# Editing an antibody Fv against a bacterial DUF4160 domain-containing protein

Target sequence: MAKVLREQGFRAVVYPNDHRPAHVHVIEAESEAVFDLHCPGGPPALRENYGFSRQDLRKIETILSRQITDICERWRAIHGAA

Starting Fv, with each chain numbered sequentially: VH: EVQLVESGGGLIQPGGSLRLSCAASGLTISDYKMSWVRQAPGKGLEWVSVILYDGRTHYADSVKGRFTISRDNSKNTLYLQMNSLRAEDTAVYYCARLDLGLDSWGQGTLVTVSS VL: DIQMTQSPSSLSASVGDRVTITCQASQDINKSLNWYQQKPGKAPKLLIYDASNLHTGVPSRFSGSGSGTDFTFTISSLQPEDIATYYCQQGLTVPFTFGQGTRLEIK

Predicted complex (target, then binder):
Amino acid sequence: MAKVLREQGFRAVVYPNDHRPAHVHVIEAESEAVFDLHCPGGPPALRENYGFSRQDLRKIETILSRQITDICERWRAIHGAA
Amino acid sequence: EVQLVESGGGLIQPGGSLRLSCAASGLTISDYKMSWVRQAPGKGLEWVSVILYDGRTHYADSVKGRFTISRDNSKNTLYLQMNSLRAEDTAVYYCARLDLGLDSWGQGTLVTVSS
Amino acid sequence: DIQMTQSPSSLSASVGDRVTITCQASQDINKSLNWYQQKPGKAPKLLIYDASNLHTGVPSRFSGSGSGTDFTFTISSLQPEDIATYYCQQGLTVPFTFGQGTRLEIK
Repeated sequence: MAKVLREQGFRAVVYPNDHRPAHVHVIEAESEAVFDLHCPGGPPALRENYGFSRQDLRKIETILSRQITDICERWRAIHGAA
Repeated sequence: EVQLVESGGGLIQPGGSLRLSCAASGLTISDYKMSWVRQAPGKGLEWVSVILYDGRTHYADSVKGRFTISRDNSKNTLYLQMNSLRAEDTAVYYCARLDLGLDSWGQGTLVTVSS
Repeated sequence: DIQMTQSPSSLSASVGDRVTITCQASQDINKSLNWYQQKPGKAPKLLIYDASNLHTGVPSRFSGSGSGTDFTFTISSLQPEDIATYYCQQGLTVPFTFGQGTRLEIK
């Protein structure tokens, strides 16, 4: 897996064997959320949630939106052009 | 071709334990989220549990604390350890791959919990 | 938990009919809604994921639409082999809840 971000206790990772469309896994403790990135400019959208609260999901969305360009570039580097 | 084959079901008394197995072929189970779903006789589908890529797990409230999902990657096999079984756990238990939806299912194994 | 309510609970239709089943979520689930077919004595089979995408190998007479809380599943021209129970399921957040099912019979 490729770690693409760590902020506020969240880490965002991209798995090399993941499927399209472009997405990221956000992990903290036992919780995980999967966001569709909608590259190149977002907006990131929740696809799957495993245990995060709505408050946490809003924080995650804000973090991802702020860094969407870098995250999308990292996705492309790992998986190639969509 | 993807195949999922459940085993380990049977008749058990309340309070008993069973371990279900799901042998996978045509896919590497560590590459996917894997799930258990059950169906009581004549009833609808109920999601039971999921194991994520890195081994983290989530459960339905009705089984939390009693059931444990796990996998053995060297045997390409998913497990469901069921403890403190109750009559309401009587169901056909399916293993399924969770990708875009639950897109591959086994044939199911019947668990009957009865005195 | 997100409740999923299907309508109708059962229906009968003739070969060639257009069949429509609806599913309502108790909360906004975006497009994270899947449809499954289950024939008697068989495991469920994924037909549609993310509200509107046909799973590989699913005939084009099956379709889905919707977003938010209201979703529709359609069989454009009912075939004899479509006798089954159909389930919607929200895939947005655990626990991944199913609708109660819709039993479809051929007249």

All structures and binding effects described here come from computation, and none has been measured.

## 1. Heavy-chain D99M

Predicted binding strength for the heavy-chain D99M variant seems level with the reference, which for now is the starting Fv. In CDR-H3, the aspartate hydrogen-bonds to target H19, whereas methionine only grazes target E48. Light-chain S32 also loses its hydrogen bond to the backbone of target R47. Neither bond appears essential, and the edit is not kept.

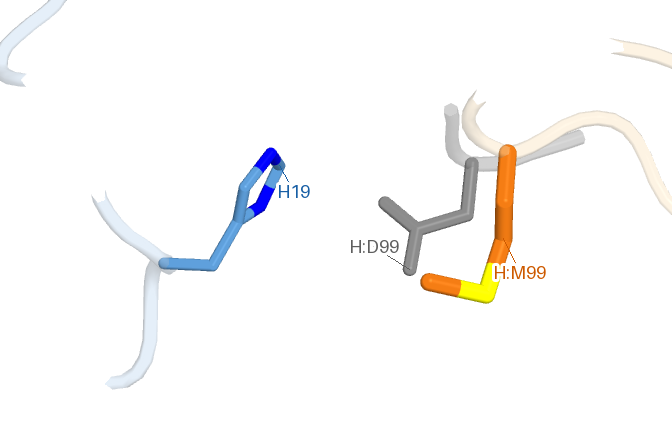
Heavy-chain D99M beside target H19, with the old side chain in gray, the new one in orange and target residues in blue. The close-ups each come from a single predicted structure, whose polar contacts are dashed; the text goes by what most predictions agree on, which may be fewer bonds.

## 2. Heavy-chain D99S and light-chain G91K

With heavy-chain D99S and light-chain G91K applied, predicted binding is maintained. Serine also gives up the bond to target H19 and only brushes target E48. In CDR-L3, the lysine stays in marginal contact with target R47 and E48, as glycine does, so its charge finds no salt-bridge partner. The reference is unchanged.

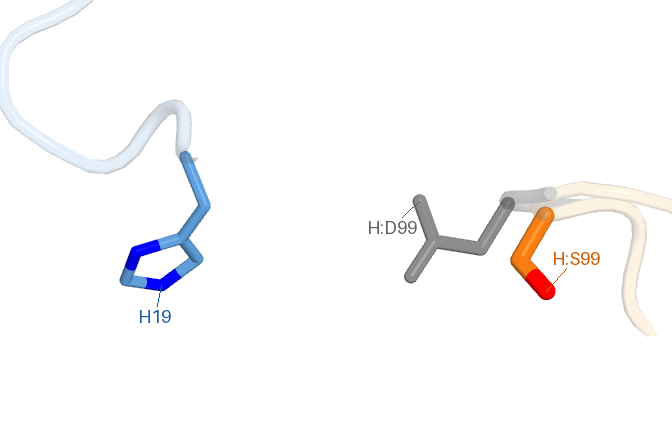
Heavy-chain D99S beside target H19.

## 3. Heavy-chain K33R and light-chain L92V

The variant with heavy-chain K33R and light-chain L92V loses predicted affinity. In CDR-H1, the lysine forms a salt bridge with target E48 and rests against target Y50. Arginine keeps the bridge and hydrogen-bonds to that tyrosine, but also sits near the positive charge of target R20. In CDR-L3, valine retains leucine's contact with target L46 and its backbone hydrogen bond to target N49.

Charge repulsion or valine's shorter reach could be responsible, and this pair cannot separate them. Neither edit is kept.

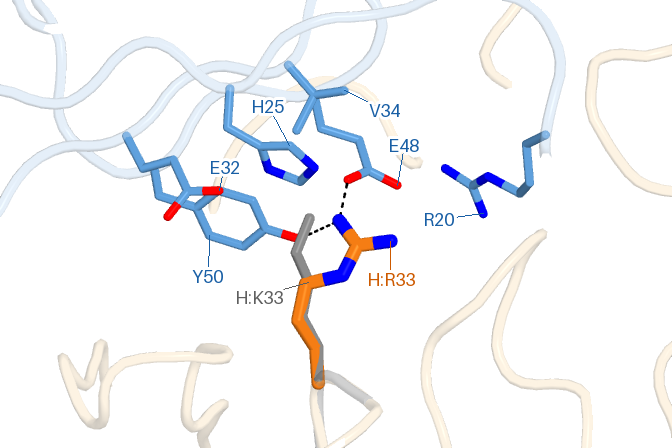
Heavy-chain K33R among target R20, H25, E32, V34, E48 and Y50.

## 4. Heavy-chain R56K

Given heavy-chain R56K, the variant is expected to bind far more weakly than the reference. This CDR-H2 arginine lies against target I27 and E30, hydrogen-bonds to the backbone of target S31 and forms a salt bridge with target E32. The lysine variant cannot be placed reliably on the target, so its contacts are unknown. Since both residues are positive, shape and hydrogen-bonding geometry probably matter more than charge alone. Arginine stays.

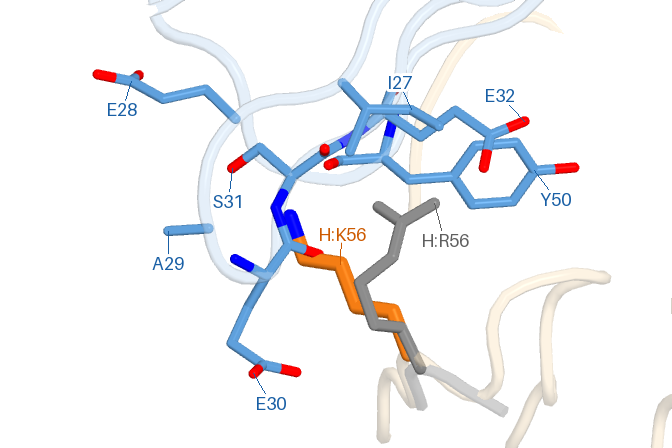
Heavy-chain R56K, overlaid on the earlier design's pose, near target I27, E30, S31 and E32.

## 5. Heavy-chain L52Q

For heavy-chain L52Q, the computed result is a large loss of binding relative to the reference. The CDR-H2 leucine nestles against target E32 and Y50, while the glutamine variant yields no trustworthy bound structure. A polar amide is plausibly a poor substitute for a hydrophobic side chain next to that aromatic ring. Leucine stays.

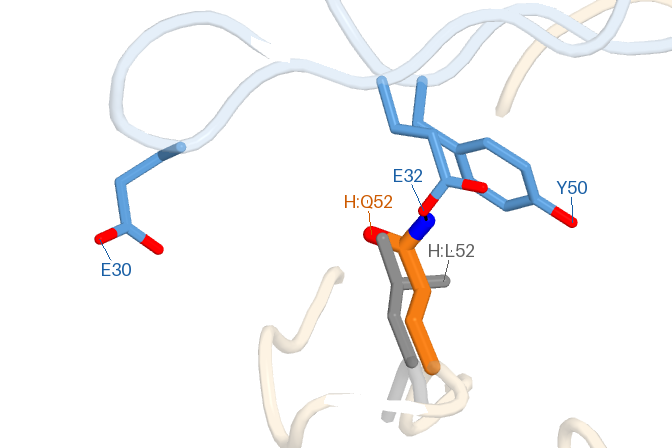
Heavy-chain L52Q near target E30, E32 and Y50.

## 6. Light-chain F96W

In the light-chain F96W variant, the modelled interaction with the target is strengthened. Both phenylalanine and tryptophan at this CDR-L3 position lie against target Y50. No new partner appears, but the larger indole may cover the tyrosine more fully. This design becomes the reference.

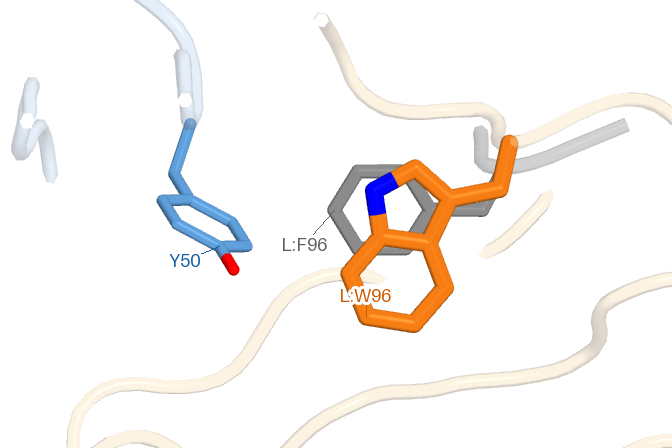
Light-chain F96W beside target Y50.

## 7. Heavy-chain K33R and light-chain T93H

Predicted binding strength with heavy-chain K33R and light-chain T93H is higher than for the reference. Here the lysine forms salt bridges with target E32 and E48 and touches target Y50. Arginine keeps only the E48 bridge and hydrogen-bonds to the tyrosine. In CDR-L3, histidine preserves threonine's packing and hydrogen bond with target N49, though not the bond to its backbone.

Elsewhere, heavy-chain Y53 gains a hydrogen bond to target D18, heavy-chain R56 settles against target E32, and light-chain Q27 loses its bond to target R54. K33R also appears in design 3, with another partner edit and the opposite outcome, so its own contribution remains unknown. Both edits enter the reference.

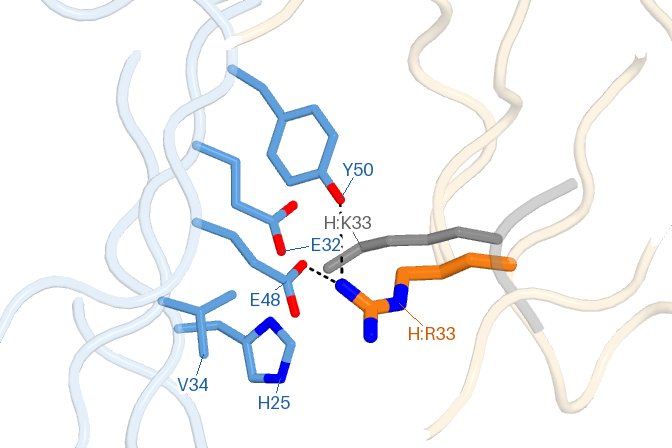
Heavy-chain K33R among target H25, E32, V34, E48 and Y50.

## 8. Heavy-chain R56Q

With heavy-chain R56Q applied, predicted binding is about the same. Glutamine gives up the salt bridge to target E32 and the contact with target I27, but hydrogen-bonds to the backbone of target E28 and S31 and lies against target E30 and S31. The bonds from heavy-chain R33 to target Y50 and from heavy-chain H58 to the target E30 backbone also disappear.

A neutral residue can therefore serve here, perhaps because it still grips the target's backbone. With no gain, the reference keeps arginine.

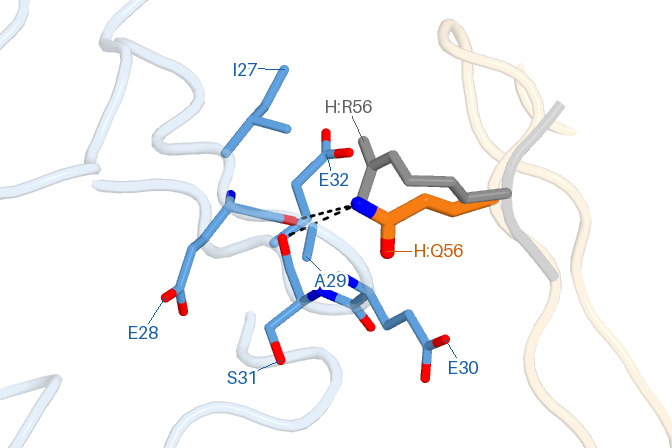
Heavy-chain R56Q along target I27 to E32.

## 9. Heavy-chain L52V and R56K

The variant with heavy-chain L52V and R56K loses a great deal of predicted affinity. Valine still touches target Y50 but no longer reaches target E32. Lysine contacts target E30 and hydrogen-bonds to the backbone of target A29, while arginine's salt bridge and its bonds to the target E30 and S31 backbone are gone. Heavy-chain R33 and H58 lose the same bonds as in design 8.

R56K alone is very damaging in design 4, so valine need not be at fault. Both edits are dropped.

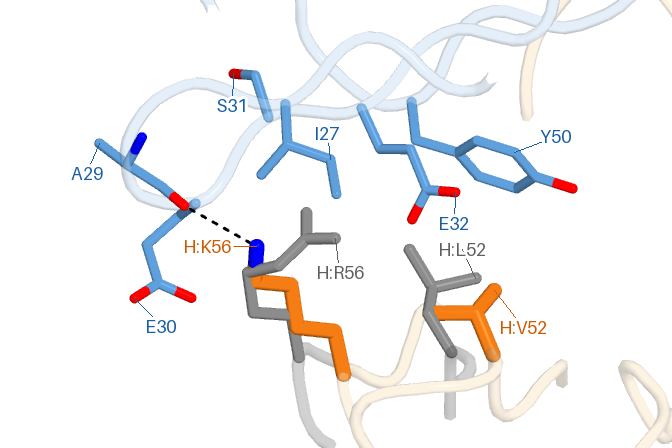
Heavy-chain R56K and L52V near target I27, A29 to E32, and Y50.

## 10. Heavy-chain L100Y

Given heavy-chain L100Y, the variant is expected to equal the reference in binding. The CDR-H3 leucine touches target H19 and R20. Tyrosine keeps these contacts, hydrogen-bonds to the backbone of both residues and extends to target P21 and R47. Meanwhile, heavy-chain Y53 loses its bond to target D18, which may offset the additions. More contacts do not guarantee a better design, and leucine stays.

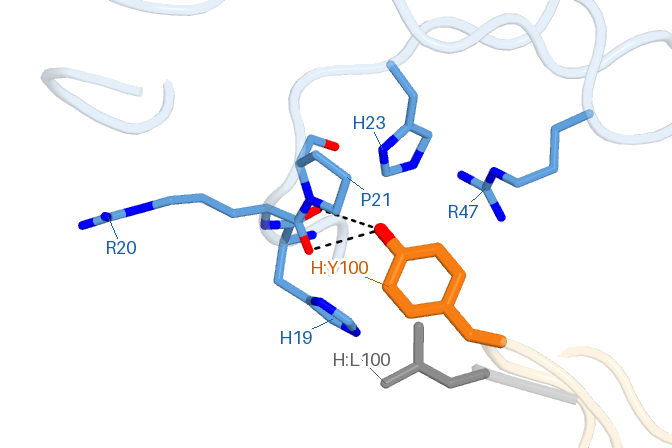
Heavy-chain L100Y near target H19, R20, P21, H23 and R47.

## 11. Heavy-chain L98V

For heavy-chain L98V, the computed result is a loss of binding relative to the reference. This CDR-H3 leucine only skims target E48 and Y50, and valine makes no consistent contact. Such light contacts hardly explain the loss, although leucine may help support the loop's shape. The edit is not kept.

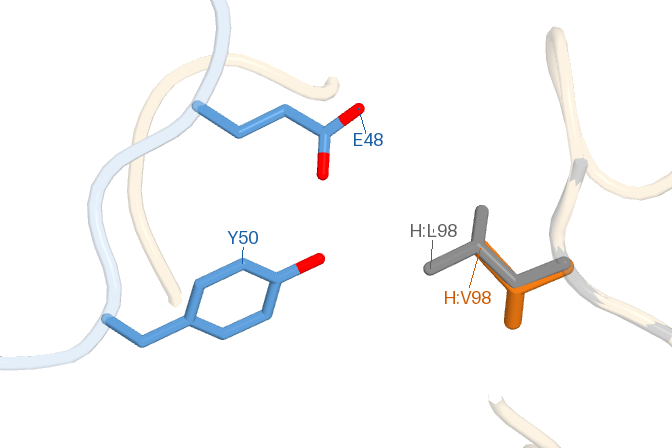
Heavy-chain L98V near target E48 and Y50.

## 12. Heavy-chain R56Y and light-chain L92D

In the variant with heavy-chain R56Y and light-chain L92D, the modelled interaction is greatly weakened, and no dependable binding mode emerges. A rigid tyrosine may be unable to reproduce arginine's bonds along target E30 to E32. Aspartate puts a charge where leucine lies against target L46 and R47, which could be costly despite the nearby positive side chain. Either edit or both could be responsible, and neither is kept.

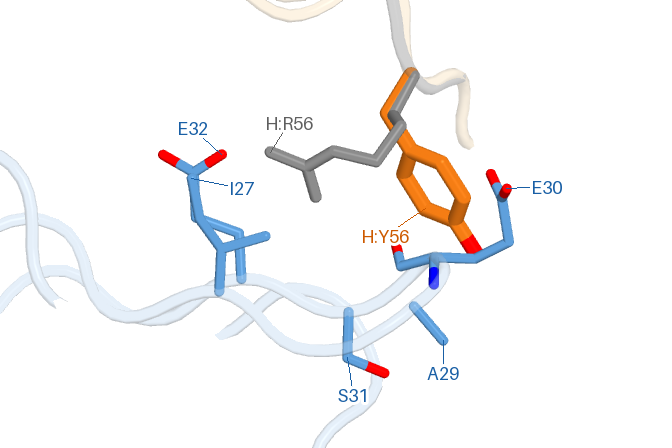
Heavy-chain R56Y, overlaid on the earlier design's pose, near target I27 and A29 to E32.

## 13. Heavy-chain D99Y

Predicted binding strength for heavy-chain D99Y is higher than for the reference. The aspartate hydrogen-bonds to target H19 but now sits near the negative charge of target D18. Tyrosine lies against target D18 and R20 and hydrogen-bonds to the backbone of target H19 and R20, while its own backbone also bonds to that arginine.

Methionine and serine remove the charge without benefit in the earlier designs, so the gain probably depends on the ring and hydroxyl engaging this loop. This design becomes the reference.

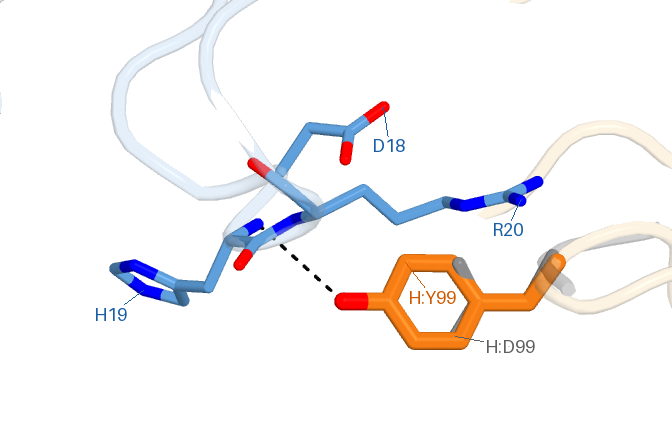
Heavy-chain D99Y beside target D18, H19 and R20.

## 14. Heavy-chain Y99E

With heavy-chain Y99E applied, predicted binding is reduced. Glutamate retains only the hydrogen bond from its own backbone to target R20, and heavy-chain Y53 loses its packing against target D18. Losing the side-chain contacts weakens the design as one would expect if tyrosine's fit is what helps here. Tyrosine stays.

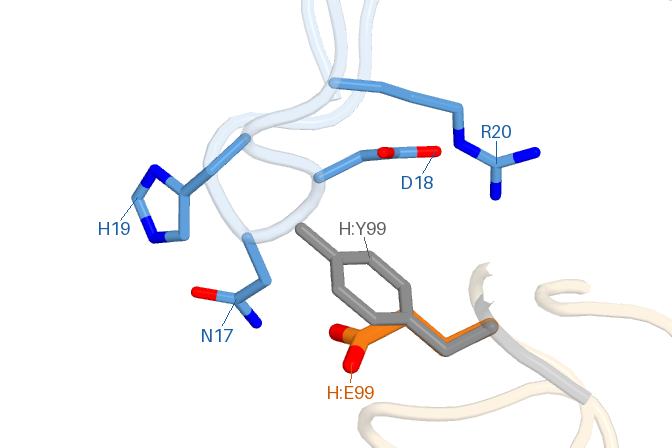
Heavy-chain Y99E near target N17, D18, H19 and R20.

## 15. Light-chain S32I and N53T

The variant with light-chain S32I and N53T gains predicted affinity. In CDR-L1, isoleucine trades serine's hydrogen bond to the backbone of target R47 for packing against that residue, and light-chain D50 gains a salt bridge to the same arginine. Light-chain position 53, in CDR-L2, makes no lasting target contact before or after.

Arginine's long hydrocarbon stem suits a hydrophobic neighbor, while its tip suits an acid. This points toward S32I, but the edits are not tested apart. Both are carried forward.

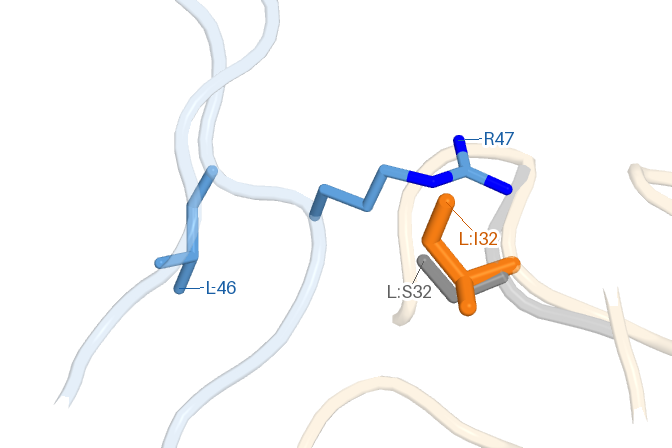
Light-chain S32I beside target L46 and R47.

## The final design

Design 15 is the best overall, with a confidently modelled interface and predicted binding far stronger than at the start. It carries heavy-chain K33R and D99Y, and light-chain S32I, N53T, T93H and F96W.

Final sequence: VH: EVQLVESGGGLIQPGGSLRLSCAASGLTISDYRMSWVRQAPGKGLEWVSVILYDGRTHYADSVKGRFTISRDNSKNTLYLQMNSLRAEDTAVYYCARLYLGLDSWGQGTLVTVSS VL: DIQMTQSPSSLSASVGDRVTITCQASQDINKILNWYQQKPGKAPKLLIYDASTLHTGVPSRFSGSGSGTDFTFTISSLQPEDIATYYCQQGLHVPWTFGQGTRLEIK

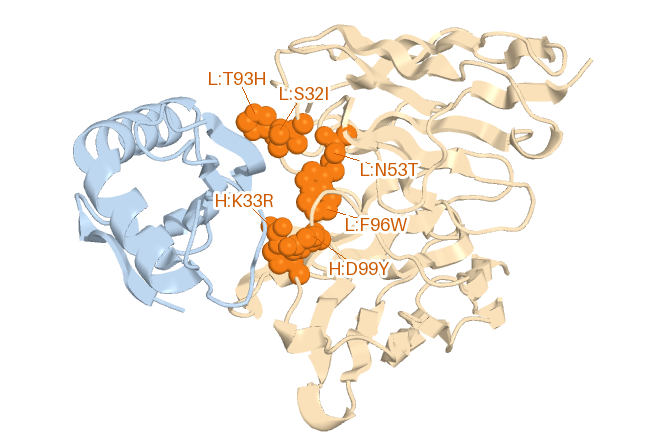
The final complex, with the target in pale blue, the binder in pale orange and side chains that differ from the start as orange spheres.

## What this target wants

The predictions favor hydrophobic and aromatic cover around target Y50, supplied by heavy-chain V50, L52 and H58 and light-chain V94 and W96. Beside it, a basic residue at heavy-chain 33 pairs with target E48, and light-chain L92 to V94 hydrogen-bond to target N49.

Along target E30 to E32, they favor arginine or glutamine at heavy-chain 56, both of which bond to the target S31 backbone. At the target D18 to R20 loop, they prefer tyrosine at heavy-chain 99, while tyrosine at heavy-chain 100 adds nothing. Around target R47, the best design combines hydrophobic light-chain I32 and L92 with acidic light-chain D50.

The predictions argue against heavy-chain K56, Q52 and V98, and against an acid in place of heavy-chain Y99. Heavy-chain V52 and Y56 and light-chain V92 and D92 appear only in weaker paired designs, so they warrant caution without being individually ruled out.